The target is an excisionase family DNA binding domain-containing protein from Micromonospora, possibly one domain of it.

Target sequence: MATTDNRLYTIDEVCDLFRCGKSTIYKLMDSGELRSVKIGALRRIPVKAADEYLARQMGEAVTVDAA

Starting antibody Fv, numbered sequentially along each of its heavy and light chains: VH: EVKLEESGGGLVQPGRSMKLSCVASGFIFRNVEANWVRQSPEKGLEWIAQISNYVNSNETYYSDSVKGRFTISRDDSKSSVYLQMKNLRSEDMGIYYCTWGLFIGGNWGQGTSVTVSS VL: DVVMTQTPLSLPVSLGDQASISCRSSQSLLDDDGDNELHWYLQKPGQSPKLLIHRASNRESGVPDRFSGSGSGTDFTLKISRVEAEDLGVYFCSQDLQLPRTFGGGTKLELK

A model of the two together, with the target as the first chain:
Amino acid sequence: MATTDNRLYTIDEVCDLFRCGKSTIYKLMDSGELRSVKIGALRRIPVKAADEYLARQMGEAVTVDAA
Amino acid sequence: EVKLEESGGGLVQPGRSMKLSCVASGFIFRNVEANWVRQSPEKGLEWIAQISNYVNSNETYYSDSVKGRFTISRDDSKSSVYLQMKNLRSEDMGIYYCTWGLFIGGNWGQGTSVTVSS
Amino acid sequence: DVVMTQTPLSLPVSLGDQASISCRSSQSLLDDDGDNELHWYLQKPGQSPKLLIHRASNRESGVPDRFSGSGSGTDFTLKISRVEAEDLGVYFCSQDLQLPRTFGGGTKLELK
Repeated sequence: MATTDNRLYTIDEVCDLFRCGKSTIYKLMDSGELRSVKIGALRRIPVKAADEYLARQMGEAVTVDAA
Repeated sequence: EVKLEESGGGLVQPGRSMKLSCVASGFIFRNVEANWVRQSPEKGLEWIAQISNYVNSNETYYSDSVKGRFTISRDDSKSSVYLQMKNLRSEDMGIYYCTWGLFIGGNWGQGTSVTVSS
Repeated sequence: DVVMTQTPLSLPVSLGDQASISCRSSQSLLDDDGDNELHWYLQKPGQSPKLLIHRASNRESGVPDRFSGSGSGTDFTLKISRVEAEDLGVYFCSQDLQLPRTFGGGTKLELK
């Protein structure tokens, strides 16, 4: 592999991406469903973690409709 | 529901070793940091050690009072965190809590008591 | 190390009173994201501490709205608008800005 995406989102950036409030993002991180990293005092979310979470939710939504 | 259960405490002689365990459930364990915090009448609440999640390479951090004597570790397959304590001293006596979550002390176990006495 | 100082050490109240507990840090707890890394806990007799407020003013899930946190930088306050019996115990603050993580010495909320 020539490159990997090691970029990190802030919590505010993920709120914008998911179109939800901070309290929802904190709950997802606290449950471990949205993995994150703490750099000093600052909480950051890997781009891949956000992408994987969204992919799971799109699959869950499709599965519910199919049933 | 999040549940944390510590075990492994008891009576130990100074200079000896003891290993504490904490088993967690109700969340995706490997993605969340864990800490040990102890409580004594003399010093109150005192942070002891932290182990990060796998995203941060499970990095470990220690208070100066235990650095070199205590080792925090985790086993994600067992949803467990451990505290190996070597060369115990009387000032290590107290109730040891595991804590879990984004914030220090976000979720607490019930604690396990460590008594250091000859 | 960041020193956390709580006042008062003991706060006698009657049920229904407003209570106010102070926590002061030896340095600013404001991080580069604009959050104060200050948390509040309640330890009831015979129990482990439980998180009430994180990042100065954010109530943890399930915490009644009679609890509120305020302050920024070095001076923080926890208020209870109407004290109930289940609110009695020892309140702690902590800082989560830097290692080592440190706690205040506690404030005992007790009946007069």

All structures and outcomes described here are model predictions, and none is an experimental measurement.

Round 1 changes F to S at heavy position 27, in CDR-H1, where the phenylalanine rests against target S31. The variant is inferior to the starting design by the score. Serine still touches S31, so the loss may reflect the smaller surface it offers in place of an aromatic ring. The starting design remains the incumbent.

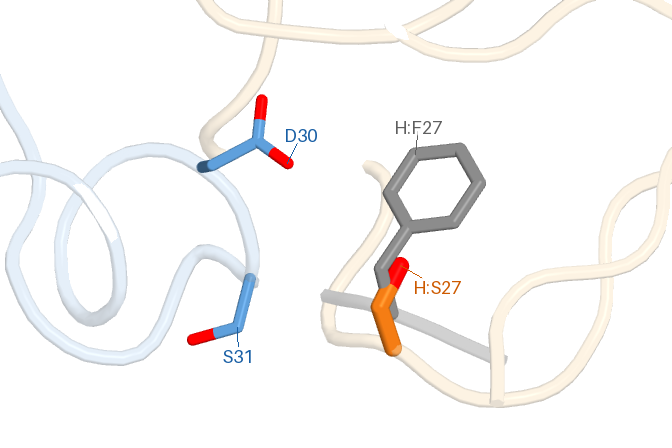
F to S at heavy position 27 beside target D30 and S31, with the old side chain gray, the new one orange and target residues blue. Here and below, any dashes link polar atoms that lie close in one sampled model; the text goes by what most predictions agree on, which may be fewer bonds.

Round 2 combines E to Q at heavy position 33 with two CDR-L1 edits, D to T at light position 33 and D to V at light position 35. Heavy E33 forms a salt bridge with target R43, light D33 pairs with target R44 and lies against L42, and light D35 grazes target K22 and Y26. The result is a large predicted loss. The variant cannot be placed reliably on the target, plausibly because both arginines lose their acidic partners.

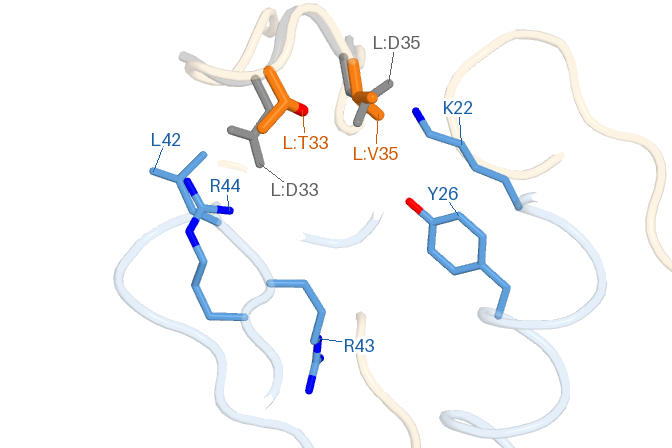
D to T at light position 33 and D to V at light position 35, overlaid on the incumbent's pose near target K22, Y26, L42, R43 and R44.

Round 3 makes a single edit, D to Y at light position 33, replacing the aspartate that meets target L42 and R44. By the score, this design is inferior to the incumbent. The tyrosine touches target I11 instead, light D31 leaves L42, and light D96 gains a backbone hydrogen bond to target K38. These new contacts apparently do not compensate for the charge pair with R44 and the packing around L42.

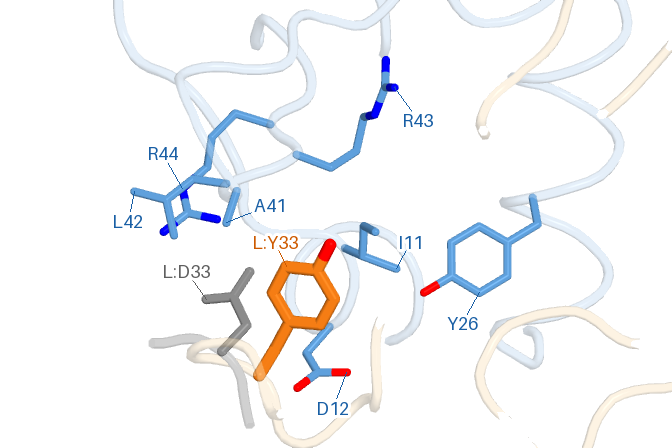
D to Y at light position 33, among target residues including I11, L42 and R44.

Round 4 changes V to T at heavy position 32, E to P at heavy position 33 and D to N at light position 31. The valine lightly brushes target M29, D30 and G32, the glutamate pairs with R43, and the aspartate contacts L42. A large predicted loss follows, with no dependable pose. Leaving R43 without a counter-charge is a possible cause, although the edits cannot be separated.

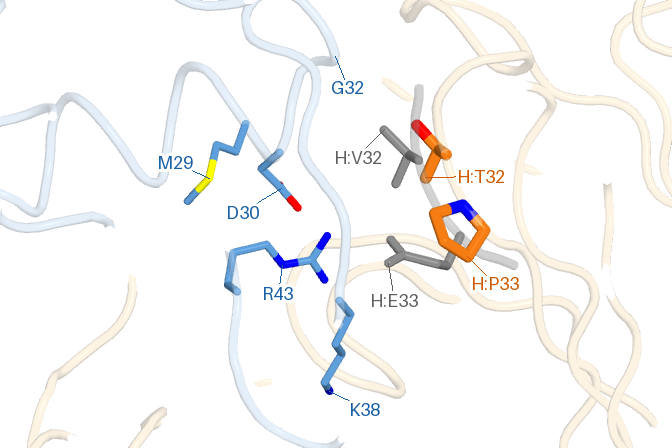
V to T at heavy position 32 and E to P at heavy position 33, overlaid on the incumbent's pose near target M29, D30, G32, K38 and R43.

Round 5 changes L to T at heavy position 102, in CDR-H3. The leucine lies against target Y26, M29 and D30 and has a backbone hydrogen bond to D30. The variant is superior by the score and becomes the incumbent. Threonine keeps that bond and the Y26 contact, adds a side-chain hydrogen bond to D30, and engages target R43 through packing and a backbone hydrogen bond. Elsewhere, heavy N56 bonds to the backbone of target K38, while light D96 loses its salt bridge to that lysine. A small hydroxyl-bearing side chain probably suits the charged surroundings of D30 and R43 better than a hydrocarbon does.

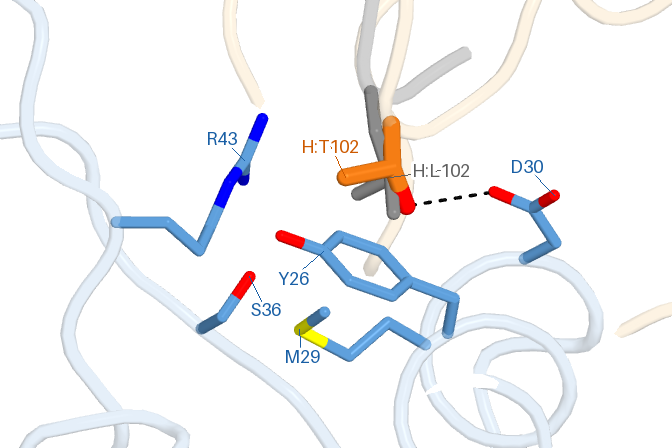
L to T at heavy position 102, with target Y26, M29, D30, S36 and R43.

Round 6 changes E to P at heavy position 33, N to L at heavy position 53 and D to K at light position 33. The acids pair with target R43 and R44 respectively, and the CDR-H2 asparagine bonds to the backbone of target S36. The design is far inferior by the score, and its placement is uncertain. Leucine has no side-chain group for hydrogen bonding, and lysine brings positive charge toward R44, which may compound the removal of the salt bridges.

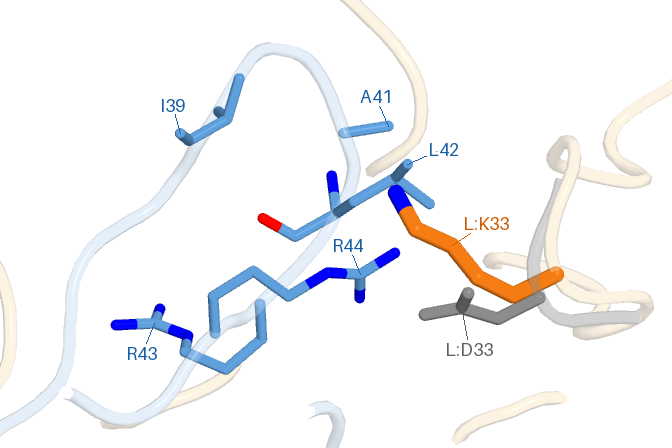
D to K at light position 33, overlaid on the incumbent's pose near target I39, A41, L42, R43 and R44.

Round 7 brings together I to S at heavy position 28, V to S at heavy position 55 and D to Y at light position 35. In the incumbent, the isoleucine contacts target G32 and E33 and bonds backbone to backbone with S31. The valine covers target R35, S36 and V37, and the aspartate pairs with K22. The outcome is a predicted loss. Heavy S28 retains the backbone bond but loses target E33, heavy S55 touches only V37, and light Y35 trades the salt bridge for packing against K22 and a hydrogen bond to target D12. Reduced packing and the missing charge pair may both contribute.

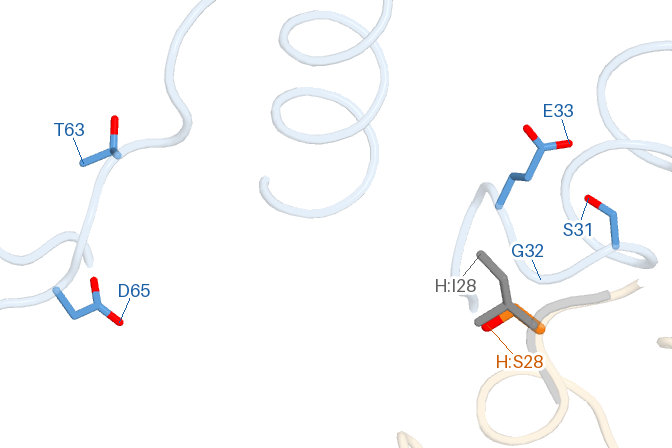
I to S at heavy position 28, with target S31, G32, E33, T63 and D65.

Round 8 changes G to P at heavy position 26, D to N at light position 32 and D to S at light position 33. The glycine has no consistent target contact, both aspartates touch target L42, and light D33 also pairs with R44. The predicted loss is large. Light N32 keeps L42, but light S33 only skims target D12 and K22, and the proline stays unengaged. Light D35 gains a hydrogen bond to target Y26, while heavy F103 leaves Y26 and heavy N56 loses its bond to K38. Removal of the R44 salt bridge is again a likely contributor.

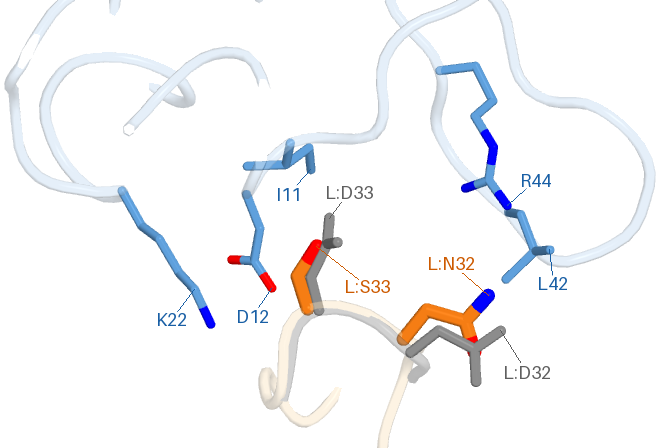
D to N at light position 32 and D to S at light position 33, with the incumbent overlaid on the new pose near target I11, D12, K22, L42 and R44.

Round 9 changes N to F at heavy position 56, a CDR-H2 residue that touches target V37 and bonds to the backbone of K38. By the score, the variant is far inferior. The ring contacts target V37 and I39, heavy Y54 reaches R35, and light D96 gains a salt bridge and a backbone hydrogen bond with K38. Phenylalanine cannot supply the asparagine's hydrogen bond, which suggests that a compact polar partner for this target strand matters more than added contacts.

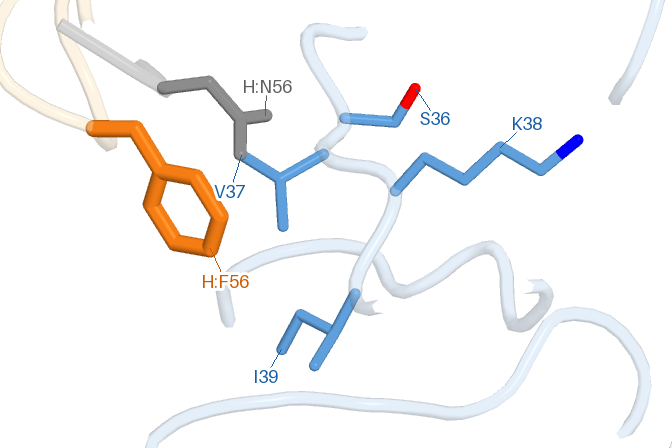
N to F at heavy position 56, with target S36, V37, K38 and I39.

Round 10 edits the heavy chain with G to M at position 26, F to N at position 27 and T to F at position 102. The glycine has no stable partner, the phenylalanine touches target S31, and the threonine engages target Y26, D30 and R43. This set gives a large predicted loss. Heavy M26 scarcely reaches the target and heavy N27 makes no lasting contact. Heavy F102 packs broadly but lacks the side-chain bond to D30, and heavy N56 loses its bond to K38. The missing hydrogen bonds may account for part of the loss.

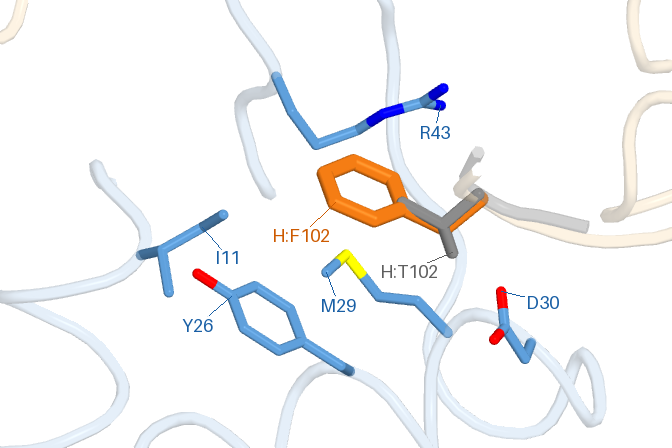
T to F at heavy position 102, with target I11, Y26, M29, D30 and R43.

Round 11 changes T to K at heavy position 102 alone, replacing the same partner of target Y26, D30 and R43. The design proves far inferior by the score. Lysine keeps the backbone bond to D30 and packing against R43, but none of threonine's other contacts. CDR-L1 also rearranges, losing some packing with target L42 while gaining contacts with K22 and R44. A long positive side chain next to R43 is probably a poor substitute for the short hydroxyl.

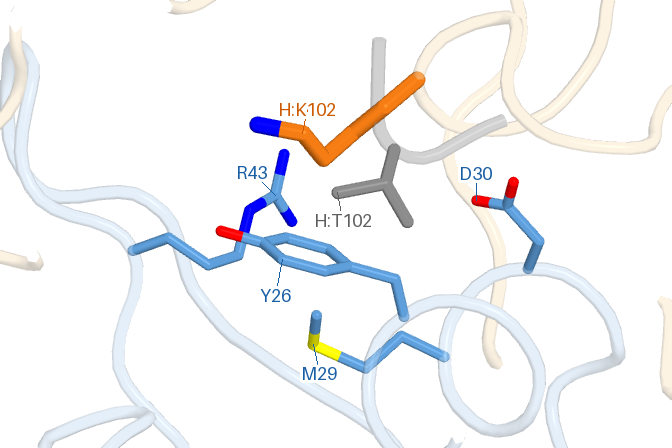
T to K at heavy position 102, with target Y26, M29, D30 and R43.

Round 12 changes V to A at position 32, E to Q at position 33 and T to L at position 102, all in the heavy chain. The valine makes only glancing contact with target M29, D30 and G32, the glutamate pairs with R43, and the threonine bonds to D30 and R43. A large predicted loss results, and no trustworthy pose emerges. Removing both the acid that serves R43 and the hydroxyl that serves D30 is a plausible explanation.

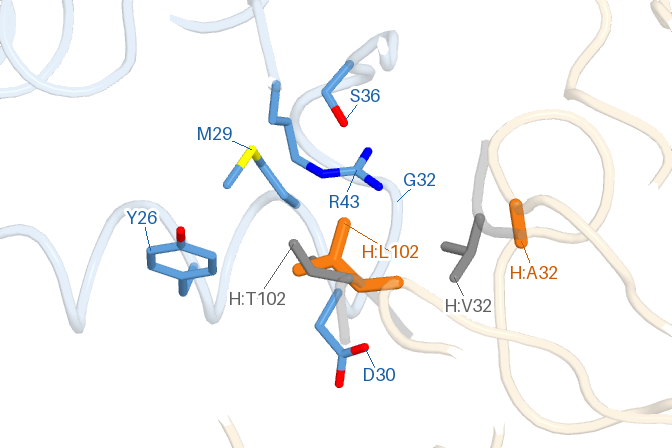
T to L at heavy position 102 and V to A at heavy position 32, with target Y26, M29, D30, G32, S36 and R43.

Round 13 changes E to P at position 33, S to E at position 52 and Y to E at position 54, again in the heavy chain. The original glutamate pairs with target R43, while the two CDR-H2 residues have no consistent contact. The outcome is a predicted gain, and all three edits join heavy T102 in the new incumbent. Heavy E52 now forms the salt bridge with R43, which the proline only grazes, and heavy E54 has no regular partner. Heavy N56 adds a bond to the backbone of target S36 and packing against K38. Light D35 replaces light R55 as the hydrogen-bond partner of target Y26, while heavy V55 leaves R35 and heavy F103 leaves Y26. Earlier variants lacking heavy E33 supply no replacement acid, so R43 appears to need a carboxylate that can come from either position. No single edit can be credited with the gain.

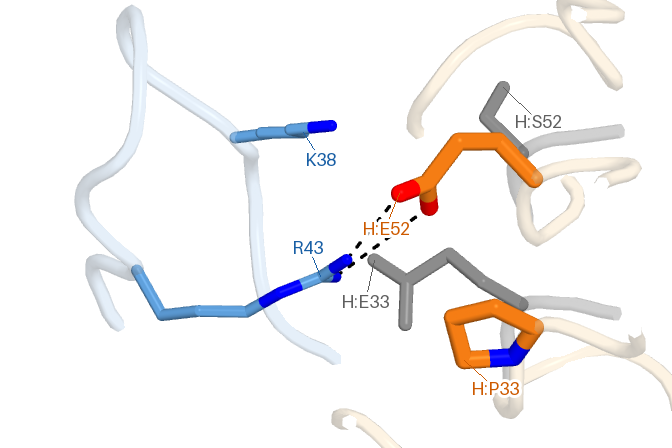
E to P at heavy position 33 and S to E at heavy position 52, with target K38 and R43.

Round 14 combines I to A at heavy position 28 with R to L at light position 55 and S to K at light position 61, both in CDR-L2. The isoleucine meets target S31, G32 and E33, the arginine rests on Y26, and the serine hydrogen bonds to K27. Against the incumbent, the variant is far inferior by the score. Alanine loses target E33, leucine retains Y26, and lysine touches K27 without the hydrogen bond. Heavy V32 gains contact with target D30, but light D32 leaves L42 and light D35 loses its bond to Y26. Thinner packing and repulsion between the lysines may both be involved.

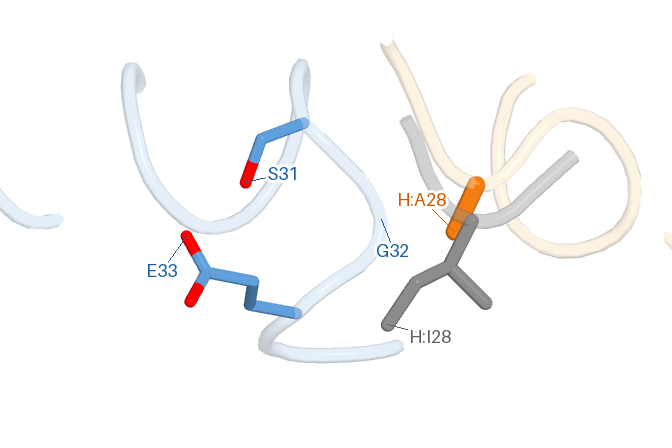
I to A at heavy position 28, with target S31, G32 and E33.

Round 15 edits the heavy chain with I to T at position 28, V to L at position 55 and T to L at position 102. The isoleucine contacts target S31, G32 and E33, the valine touches V37, and the threonine bonds to D30 while lying against M29 and R43. A predicted loss leaves the incumbent in place. Heavy L55 spreads across target R35, S36, V37 and P46, but heavy T28 loses target E33, heavy L102 lacks the side-chain bond to D30, and heavy N56 loses its bond to S36. The extra hydrophobic contact seems insufficient to offset these losses.

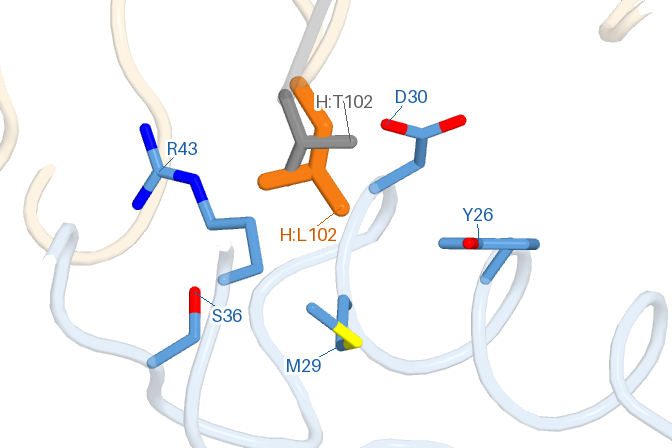
T to L at heavy position 102, with target Y26, M29, D30, S36 and R43.

The best design overall comes from round 13. It is far superior to the start by the score, and its interface is predicted with confidence. It carries E to P at position 33, S to E at position 52, Y to E at position 54 and L to T at position 102, all in the heavy chain.

Final sequence: VH: EVKLEESGGGLVQPGRSMKLSCVASGFIFRNVPANWVRQSPEKGLEWIAQIENEVNSNETYYSDSVKGRFTISRDDSKSSVYLQMKNLRSEDMGIYYCTWGTFIGGNWGQGTSVTVSS VL: DVVMTQTPLSLPVSLGDQASISCRSSQSLLDDDGDNELHWYLQKPGQSPKLLIHRASNRESGVPDRFSGSGSGTDFTLKISRVEAEDLGVYFCSQDLQLPRTFGGGTKLELK

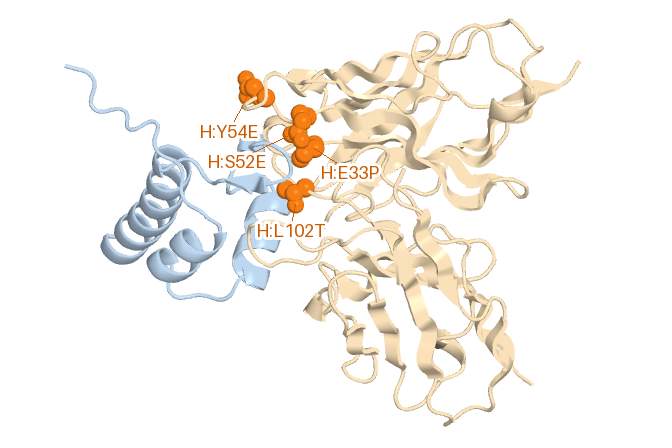
The whole final complex, with the target pale blue, the binder pale orange and side chains that differ from the start as orange spheres.

Against this target, the predictions favor acidic partners for the basic surface: a glutamate for target R43, supplied from heavy position 52 in the best design, and aspartates at light positions 33 and 35 for target R44 and K22. They also favor compact hydrogen-bonding side chains, most clearly threonine at heavy position 102 for target D30 and asparagine at heavy position 56 for the backbone of the S36 to K38 strand. Phenylalanine is preferred to serine at heavy position 27, beside target S31. Heavy I28, heavy N53 and light S61 appear worth keeping too, although their support, like that for light D35, comes only from combined edits.

The predictions disfavor leaving target R43 without an acid, replacing light D33, shrinking the hydrophobic CDR-H1 residues near target S31 to E33, and placing lysine beside the target's positive residues. Bulky hydrophobic side chains at heavy positions 56 and 102 are likewise disfavored, since they can touch more of the target yet give a predicted loss when they replace a hydrogen-bonding group.